Antibody Fv designs against a YdeI/OmpD-associated family protein

The target is a YdeI/OmpD-associated family protein from Pseudomonadota.

Target sequence: IIAFASAADWEAWLGAQPRTSSGVWLKFAKKSSGIASVSQPEAVEGALCHGWIDGQSNPVDKDFWLIRFTPRKARSRWS

Starting Fv, with each chain numbered sequentially: VH: EVQLVESGGGLVKPGGSLRLSCAASGYTDERALYHWVRQAPGKGLEWIGYIFYKREITHYNEKFKTRFTISVDKAKNSAYLQMNSLRAEDTAVYYCTRFRFSQPEKIYWGQGTLVTVSS VL: DIQMTQSPSSLSASVGDRVTITCRASEDVNDLLAWYQQKPGKVPKLLIYDADKLQTGVPSRFSGTGSGTDYTLTISSLQPEDVATYFCQQFYTRSFTFGQGTKLEIK

This is the structural model for those sequences.
């Protein structure tokens, strides 16, 4: 589980990941928490830019929730 | 100024195929999603799917996944909707829209192109 | 896919009335919801994004509220030019589904 205060930090982390990464659970702070967090739309857009895709989401508590992000398979006709 | 212009609509018989084009002018946004949305006469809006321009990643409404395909031609700054096995219920105005996932407030709409599926 | 259900399907109101239109999502959409206005023969126009943020150039009589699964569009004082069909759209999943629409008429 990891968290980022900004989209720039998330995309920097994504750019450093190997293509063989198994993925990550990204933790988001809810708007009501007042905690700085990359937003879900920013995270999904950044993931798409880096060849990653969002998956299952899971609640944590009143302040936080999770989304799974994984790399897409290498570009091919079947991916 | 960004403009989206759809074309390729017309009359087609059931079972036929048609390819719609969405030509974008002005600023090119590599991080944008190009969406196809349709509206049957007198009915609501129905989301069909999108293509993420930069990586050409698609996602579809399951209703259309087997018959409709979205693609881009970056040389022409255009998106396409290939429609196969058309049915009467596919009669609609088809819109192209463009926005970033993170910036829905910067959405652009084309004027739409009419597709009529009839014997 | 997330279903979006609007209520009412249609309504009729007088100039100056306060009008409310609701949109219910089949699951929590985390405020990632937009409202559109579509006048006859025109393309949809974005009014509200992120549930409560007013789009540039949209009159301040339009506002959005709500959270979770329940969202409301309000027109504080109806004007003749507000005759239109109104749609919500969720932006929470990558499947971007719309509500079925609410037709608003002037008495």
């Amino acid at each position: 589980i990891i968290a980022f205060a900004s989209a720039a930090d998330w995309e920097a982390w994504l750019g450093a990941q190997p293509r063989t990464s198994s993925g990550v659970w990204l933790k988001f702070a809810k708007k009501s928490s007042g905690i700085a967090s990359v937003s879900q739309p920013e995270a999904v857009e950044g993931a798409l830019c880096h060849g990653w895709i969002d998956g299952q989401s899971n609640p944590v508590d009143k302040d936080f929730w999770l989304i799974r992000f994984t790399p897409r398979k290498a570009r091919s006709r079947w991916s | 100024e960004v403009q989206l212009v759809e074309s390729g609509g017309g009359l087609v018989k059931p079972g036929g195929s048609l390819r719609l084009s969405c030509a974008a002018s002005g600023y090119t946004d590599e991080r944008a999603l190009y969406h196809w949305v349709r509206q049957a006469p007198g009915k609501g809006l129905e989301w069909i799917g999108y293509i993420f321009y930069k990586r050409e990643i698609t996602h579809y409404n399951e209703k259309f996944k087997t018959r409709f395909t979205i693609s881009v031609d970056k040389a022409k700054n255009s998106a396409y909707l290939q429609m196969n096995s058309l049915r009467a219920e596919d009669t609609a105005v088809y819109y192209c829209t463009r926005f970033r996932f993170s910036q829905p407030e910067k959405i652009y709409w084309g004027q739409g192109t009419l597709v009529t599926v009839s014997s | 896919d997330i279903q979006m259900t609007q209520s009412p399907s249609s309504l009729s109101a007088s100039v100056g009335d306060r009008v409310t239109i609701t949109c219910r999502a089949s699951e929590d959409v985390n405020d990632l919801l937009a409202w559109y206005q579509q006048k006859p023969g025109k393309v949809p126009k974005l009014l509200i994004y992120d549930a409560d943020k007013l789009q540039t150039g949209v009159p301040s009589r339009f506002s959005g509220t709500g959270s979770g699964t329940d969202y409301t569009l309000t027109i504080s004082s109806l004007q003749p030019e507000d005759v239109a069909t109104y749609f919500c759209q969720q932006f929470y999943t990558r499947s971007f589904t719309f509500g079925q629409g609410t037709k608003l008429e002037i008495k």

All structures and statements about binding here come from computation, and none from experiment.

The first candidate, VH S102T, is expected to be a stronger binder than the starting design. The serine lies against target P41 and E42 and hydrogen bonds to target E45 through both its side chain and its backbone. Threonine keeps all of this and also packs against E45, so the benefit probably comes from adding a methyl group without giving up the hydroxyl. This becomes the working design.

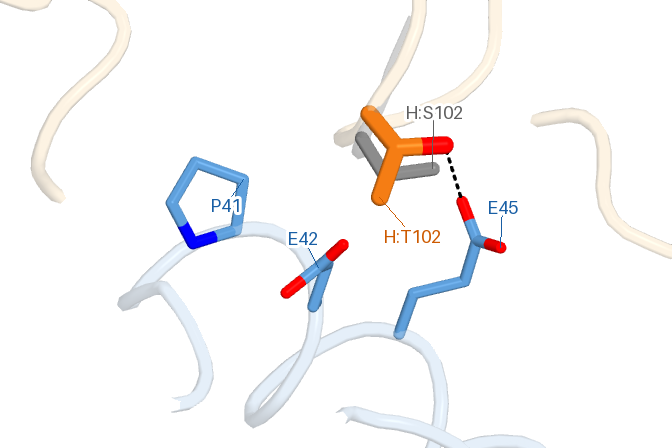
VH S102T beside target P41, E42 and E45, with the old side chain in gray, the new one in orange and target residues in blue. In every panel, a dashed line is a polar contact in that particular model; the text goes by what most predictions agree on, which may be fewer bonds.

With VH Y50Q + VH R55Q + VL Y92F, computed binding goes up. VH Y50 only grazes target L48, and its replacement makes no lasting contact. VH Q55 keeps the arginine's hydrogen bond to the backbone of target C49, though it no longer rests on H50. VL F92 loses a backbone hydrogen bond to target Q40 but adds S57 to its packing on Q40 and W65, while VL N30 picks up a hydrogen bond to Q40. No single change can be credited, and all three enter the working design.

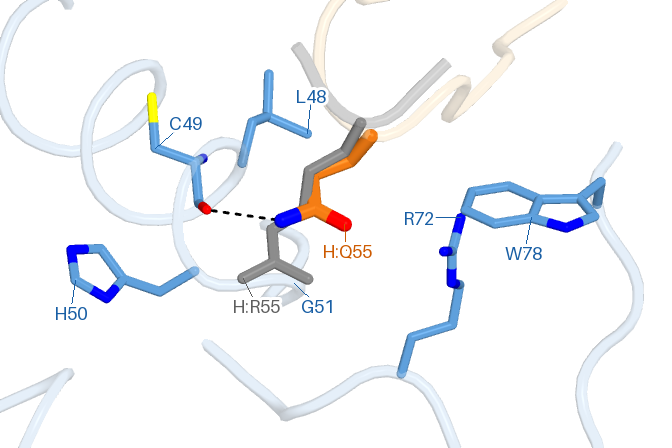
VH R55Q with target L48, C49, H50, G51, R72 and W78.

VH T102L is expected to hurt. Leucine covers the same target residues, P41, E42 and E45, but has no hydroxyl to offer the E45 carboxylate. Losing that hydrogen bond is the likely cost, and the working design keeps threonine.

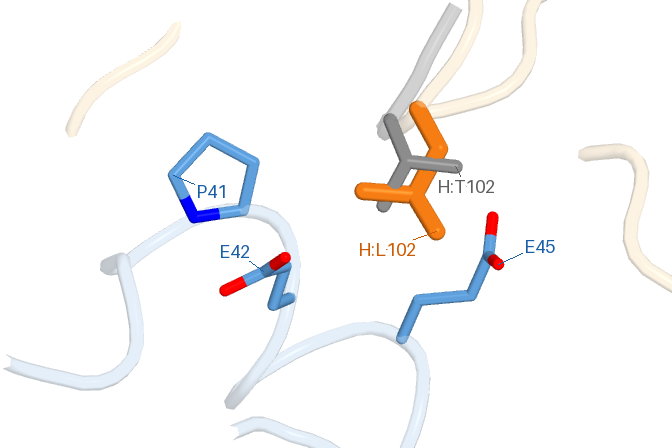
VH T102L against target P41, E42 and E45.

Computed binding falls sharply with VH R100D + VH F101G. In the working design, VH R100 forms a salt bridge with target E45, and VH F101 packs against P41, V44 and E45 on the same helix. The candidate has no reliable pose, so its contacts cannot be read. Placing an acid near E45 and removing a large hydrophobic side chain are both plausible causes. Neither change is kept.

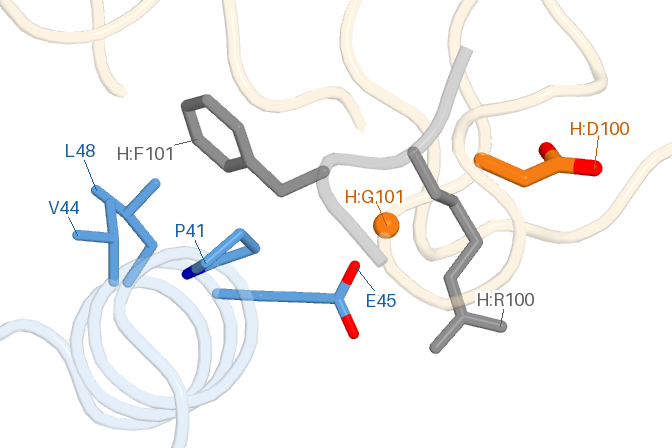
VH R100D + VH F101G laid onto the working design's pose, with target P41, V44, E45 and L48.

The candidate VH F52N + VH F101L is expected to bind more strongly. VH N52 still touches target L48 but gives up the phenylalanine's contact with C49. VH L101 retains the packing on target P41, V44 and E45 and adds a backbone hydrogen bond to E45. Nearby, VH R100 now packs on E45 and VH Q55 on target H50. The smaller side chains may let the loops settle against the helix, though this comparison cannot separate their effects. Both are carried forward.

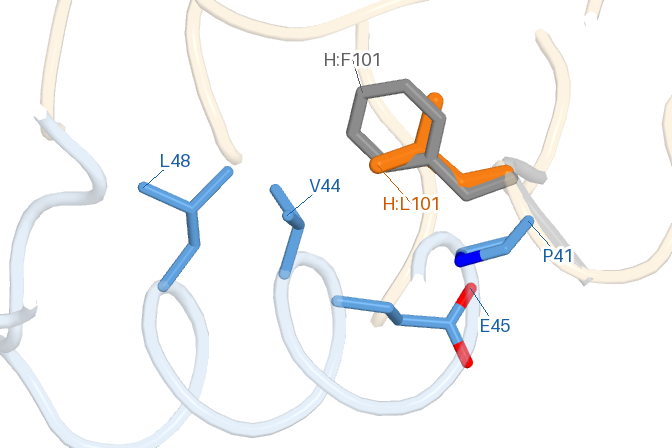
VH F101L with target P41, V44, E45 and L48.

For VH T102S + VL V29I + VL F96G, computed binding goes down. Serine still hydrogen bonds to target E45 but loses the packing on P41 and E45, which agrees with the earlier preference for threonine. Neither VL position holds a steady contact with the target before or after, although removing the VL F96 ring could affect the support of the loops. The working design stays as it is.

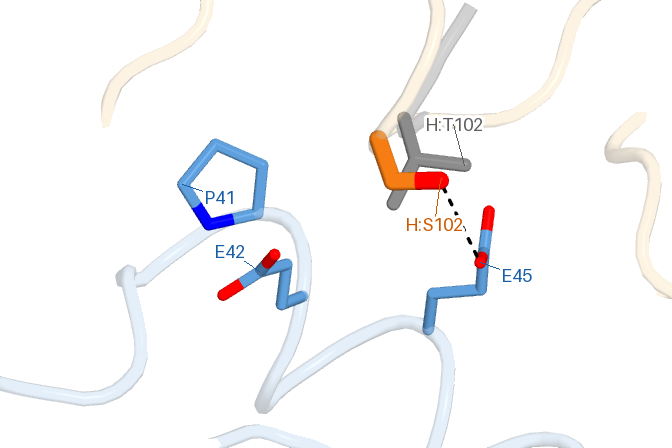
VH T102S next to target P41, E42 and E45.

VL N30Y + VL F91L leaves computed binding about level. Tyrosine at VL 30 lies against target W65 just as asparagine does, and VL 91 only brushes target Q40 with either side chain. The larger ring at VL 30 finds no new partner, and the pair is not adopted.

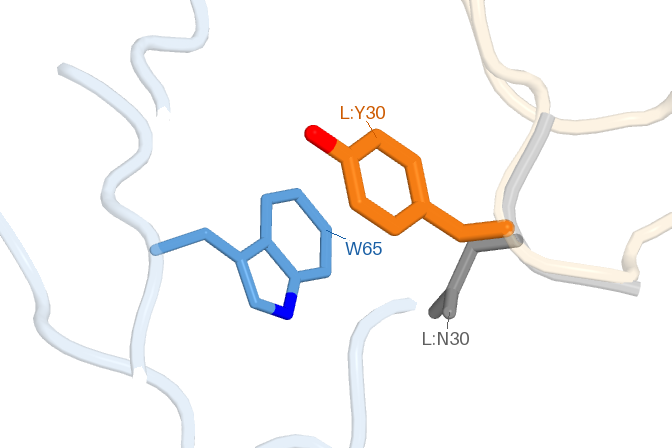
VL N30Y beside target W65.

VH R31Y + VL F92V is expected to give a weaker binder. Tyrosine preserves the packing of VH R31 on target E45 and C49 but cannot replace its salt bridges to E11 and E45. Valine at VL 92 loses the ring's packing on target S57 and is only in glancing contact with Q40, S57 and W65. Either loss could outweigh the new hydrogen bond from VH H59 to target D54, and the candidate is set aside.

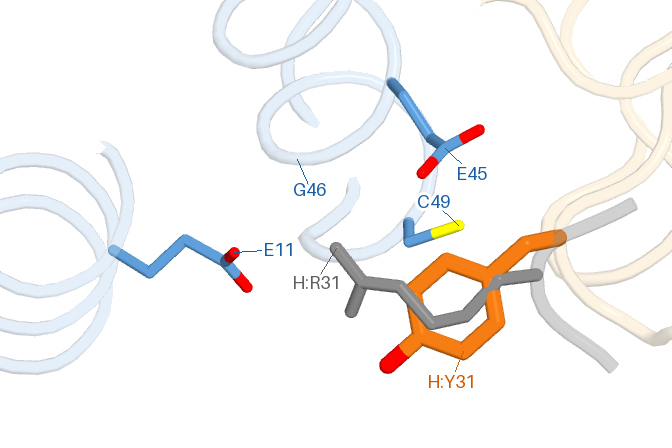
VH R31Y with target E11, E45, G46 and C49.

VL N30D + VL R94K is expected to help. Where VL N30 packs only on target W65, the aspartate also reaches K30 and K31 and hydrogen bonds to the K31 backbone. A negative charge should suit this pair of target lysines. VL 94 stays at the fringe of target D54 and G55, while VH H59 gains packing and a hydrogen bond with D54. The contacts point toward the aspartate, but it is not tested alone. Both changes join the working design.

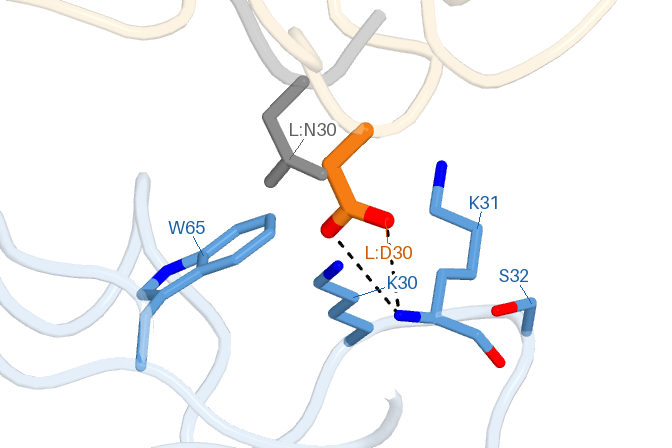
VL N30D with target K30, K31, S32 and W65.

With VH E56T + VL K94L, computed binding drops. Both positions actually move from marginal to firmer contact: VH T56 makes a backbone hydrogen bond to target R72, and VL L94 packs on target V44, L48 and D54. The only lost contact is the packing of VH H59 on D54, so the contacts explain little. One possibility is that the old charges, glutamate near R72 and lysine near D54, are useful even at a distance. The working design retains them.

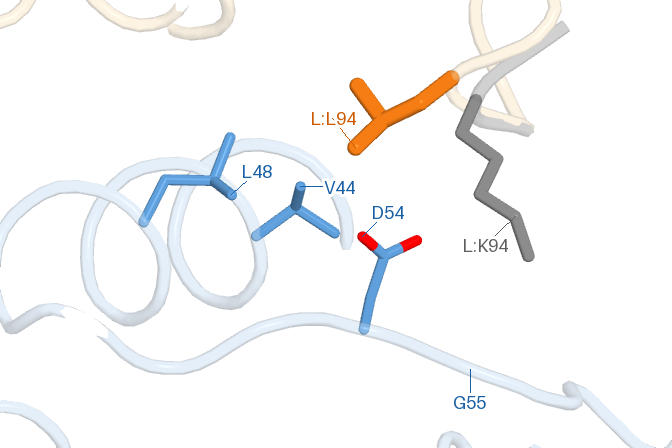
VL K94L among target V44, L48, D54 and G55.

The candidate VH K54Q + VH L101P is expected to be a much weaker binder. VH Q54 loses the lysine's contact with target C49, and neighboring VH Q55 slips off L48 and H50. Proline at VH 101 no longer reaches target V44 and loses the backbone hydrogen bond to E45, as befits a residue with no amide hydrogen. Both loops loosen their hold, so the loss cannot be assigned to one change, and both are dropped.

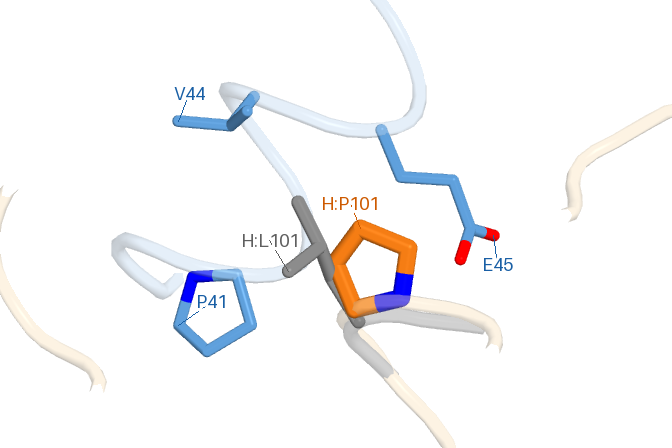
VH L101P against target P41, V44 and E45.

VH R100E + VL D31A sends computed binding steeply down. VH R100 packs on target E45 and pairs with its charge, whereas VL D31 is only lightly in touch with target K31. No dependable pose emerges for the candidate. As with aspartate at VH 100, repulsion from E45 is a reasonable inference, though each acid is tried alongside another change. The working design is unchanged.

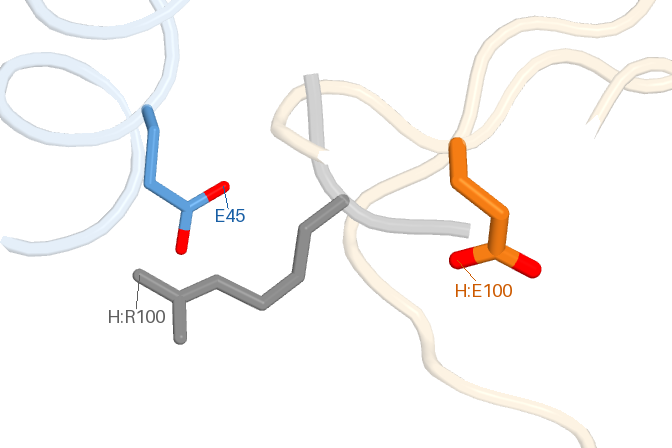
VH R100E laid beside target E45.

VH N52G + VH I57F + VL F92L is expected to hurt badly. Glycine at VH 52 loses target L48, and phenylalanine at VH 57 keeps L48, G51 and R72 but misses I53. In the same loop, VH K54 leaves target C49, and VH Q55 loses both its hydrogen bond to C49 and its contact with H50. VL L92 still packs on target Q40 and W65, without the backbone hydrogen bond to Q40. The pattern suggests a disturbed CDR-H2 loop, though the VL change may contribute. None is kept.

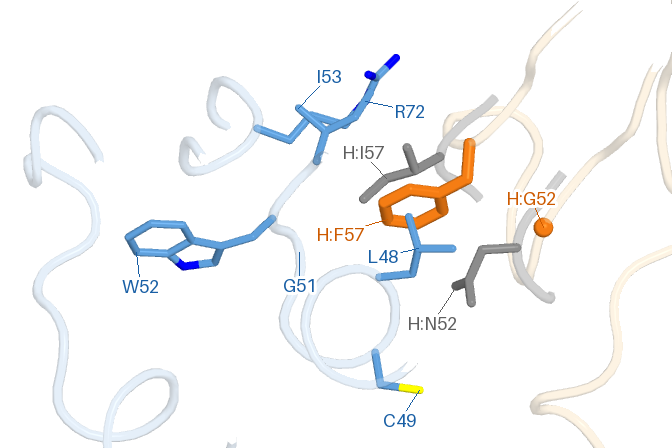
VH N52G + VH I57F with target L48, C49, G51, W52, I53 and R72.

On its own, VH L101F is expected to weaken binding. The ring keeps target P41 and V44 and the backbone hydrogen bond to E45, but loses leucine's packing on E45. This isolates a preference for leucine in the present setting, probably one of shape, and suggests that it contributed to the earlier gain from VH F52N + VH F101L. Leucine stays.

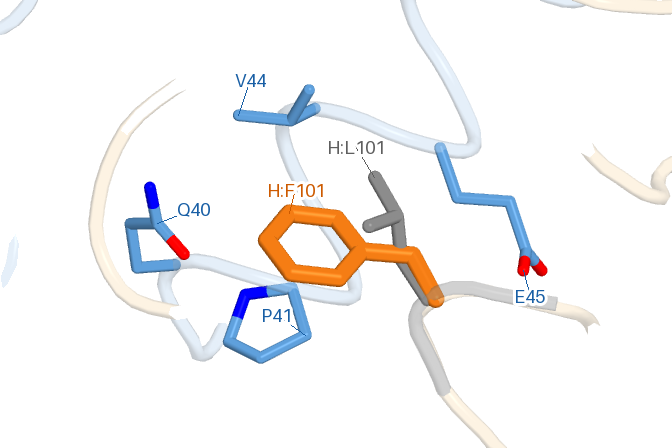
VH L101F with target Q40, P41, V44 and E45.

Computed binding also goes down with VH L101S. Serine touches only target P41, giving up V44 and E45, and the backbone hydrogen bonds from both VH 101 and VH T102 to E45 disappear. A small polar side chain seems unable to fill this spot or hold its neighbor in place, so the change is not adopted.

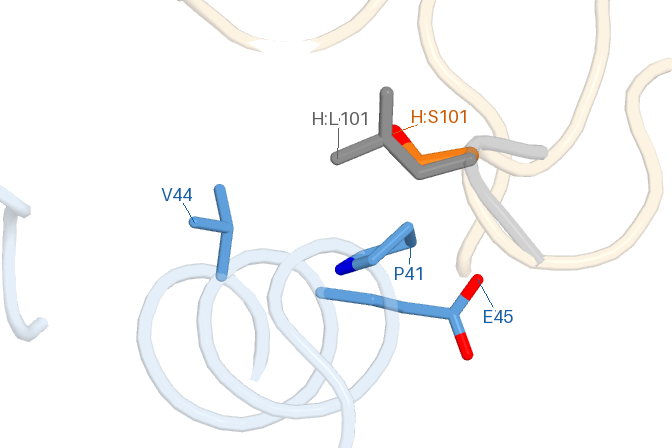
VH L101S beside target P41, V44 and E45.

The best design overall is the working design reached with VL N30D + VL R94K. It carries VH Y50Q + F52N + R55Q + F101L + S102T and VL N30D + Y92F + R94K. It is predicted to bind far more strongly than the start, and its interface is modelled with confidence.

Final sequence: VH: EVQLVESGGGLVKPGGSLRLSCAASGYTDERALYHWVRQAPGKGLEWIGQINYKQEITHYNEKFKTRFTISVDKAKNSAYLQMNSLRAEDTAVYYCTRFRLTQPEKIYWGQGTLVTVSS VL: DIQMTQSPSSLSASVGDRVTITCRASEDVDDLLAWYQQKPGKVPKLLIYDADKLQTGVPSRFSGTGSGTDYTLTISSLQPEDVATYFCQQFFTKSFTFGQGTKLEIK

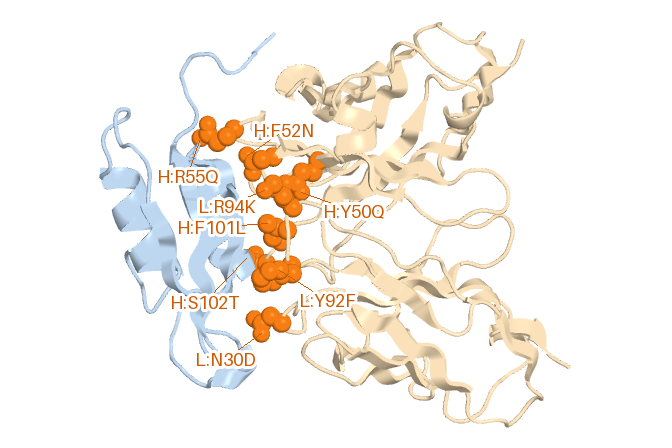
The final complex, with the target in pale blue, the binder in pale orange and side chains that differ from the start as orange spheres.

The predictions favor a binder built around target E45 and its helix. The clearest preferences, each backed by single changes, are leucine at VH 101, fitted against P41, V44 and E45, and threonine at VH 102, which supplies both a hydroxyl and packing. Evidence from combined changes supports arginine at VH 31 and VH 100 to meet the target's negative charge at E11 and E45.

Around target L48 through I53, the favored CDR-H2 loop has asparagine at VH 52, lysine at 54, glutamine at 55 to bond with the C49 backbone, and isoleucine at 57, with VH H59 reaching target D54. On the VL side, the predictions favor aspartate at 30 beside target K30 and K31, and phenylalanine at 92 against Q40 and W65, although these too are never tested singly.

The predictions argue against an acid at VH 100, against glycine, proline, serine or phenylalanine at VH 101, and against losing the hydroxyl at VH 102. They also discourage combinations that loosen CDR-H2 from target C49, or that trade away the charges at VH 56 and VL 94 merely to gain contacts.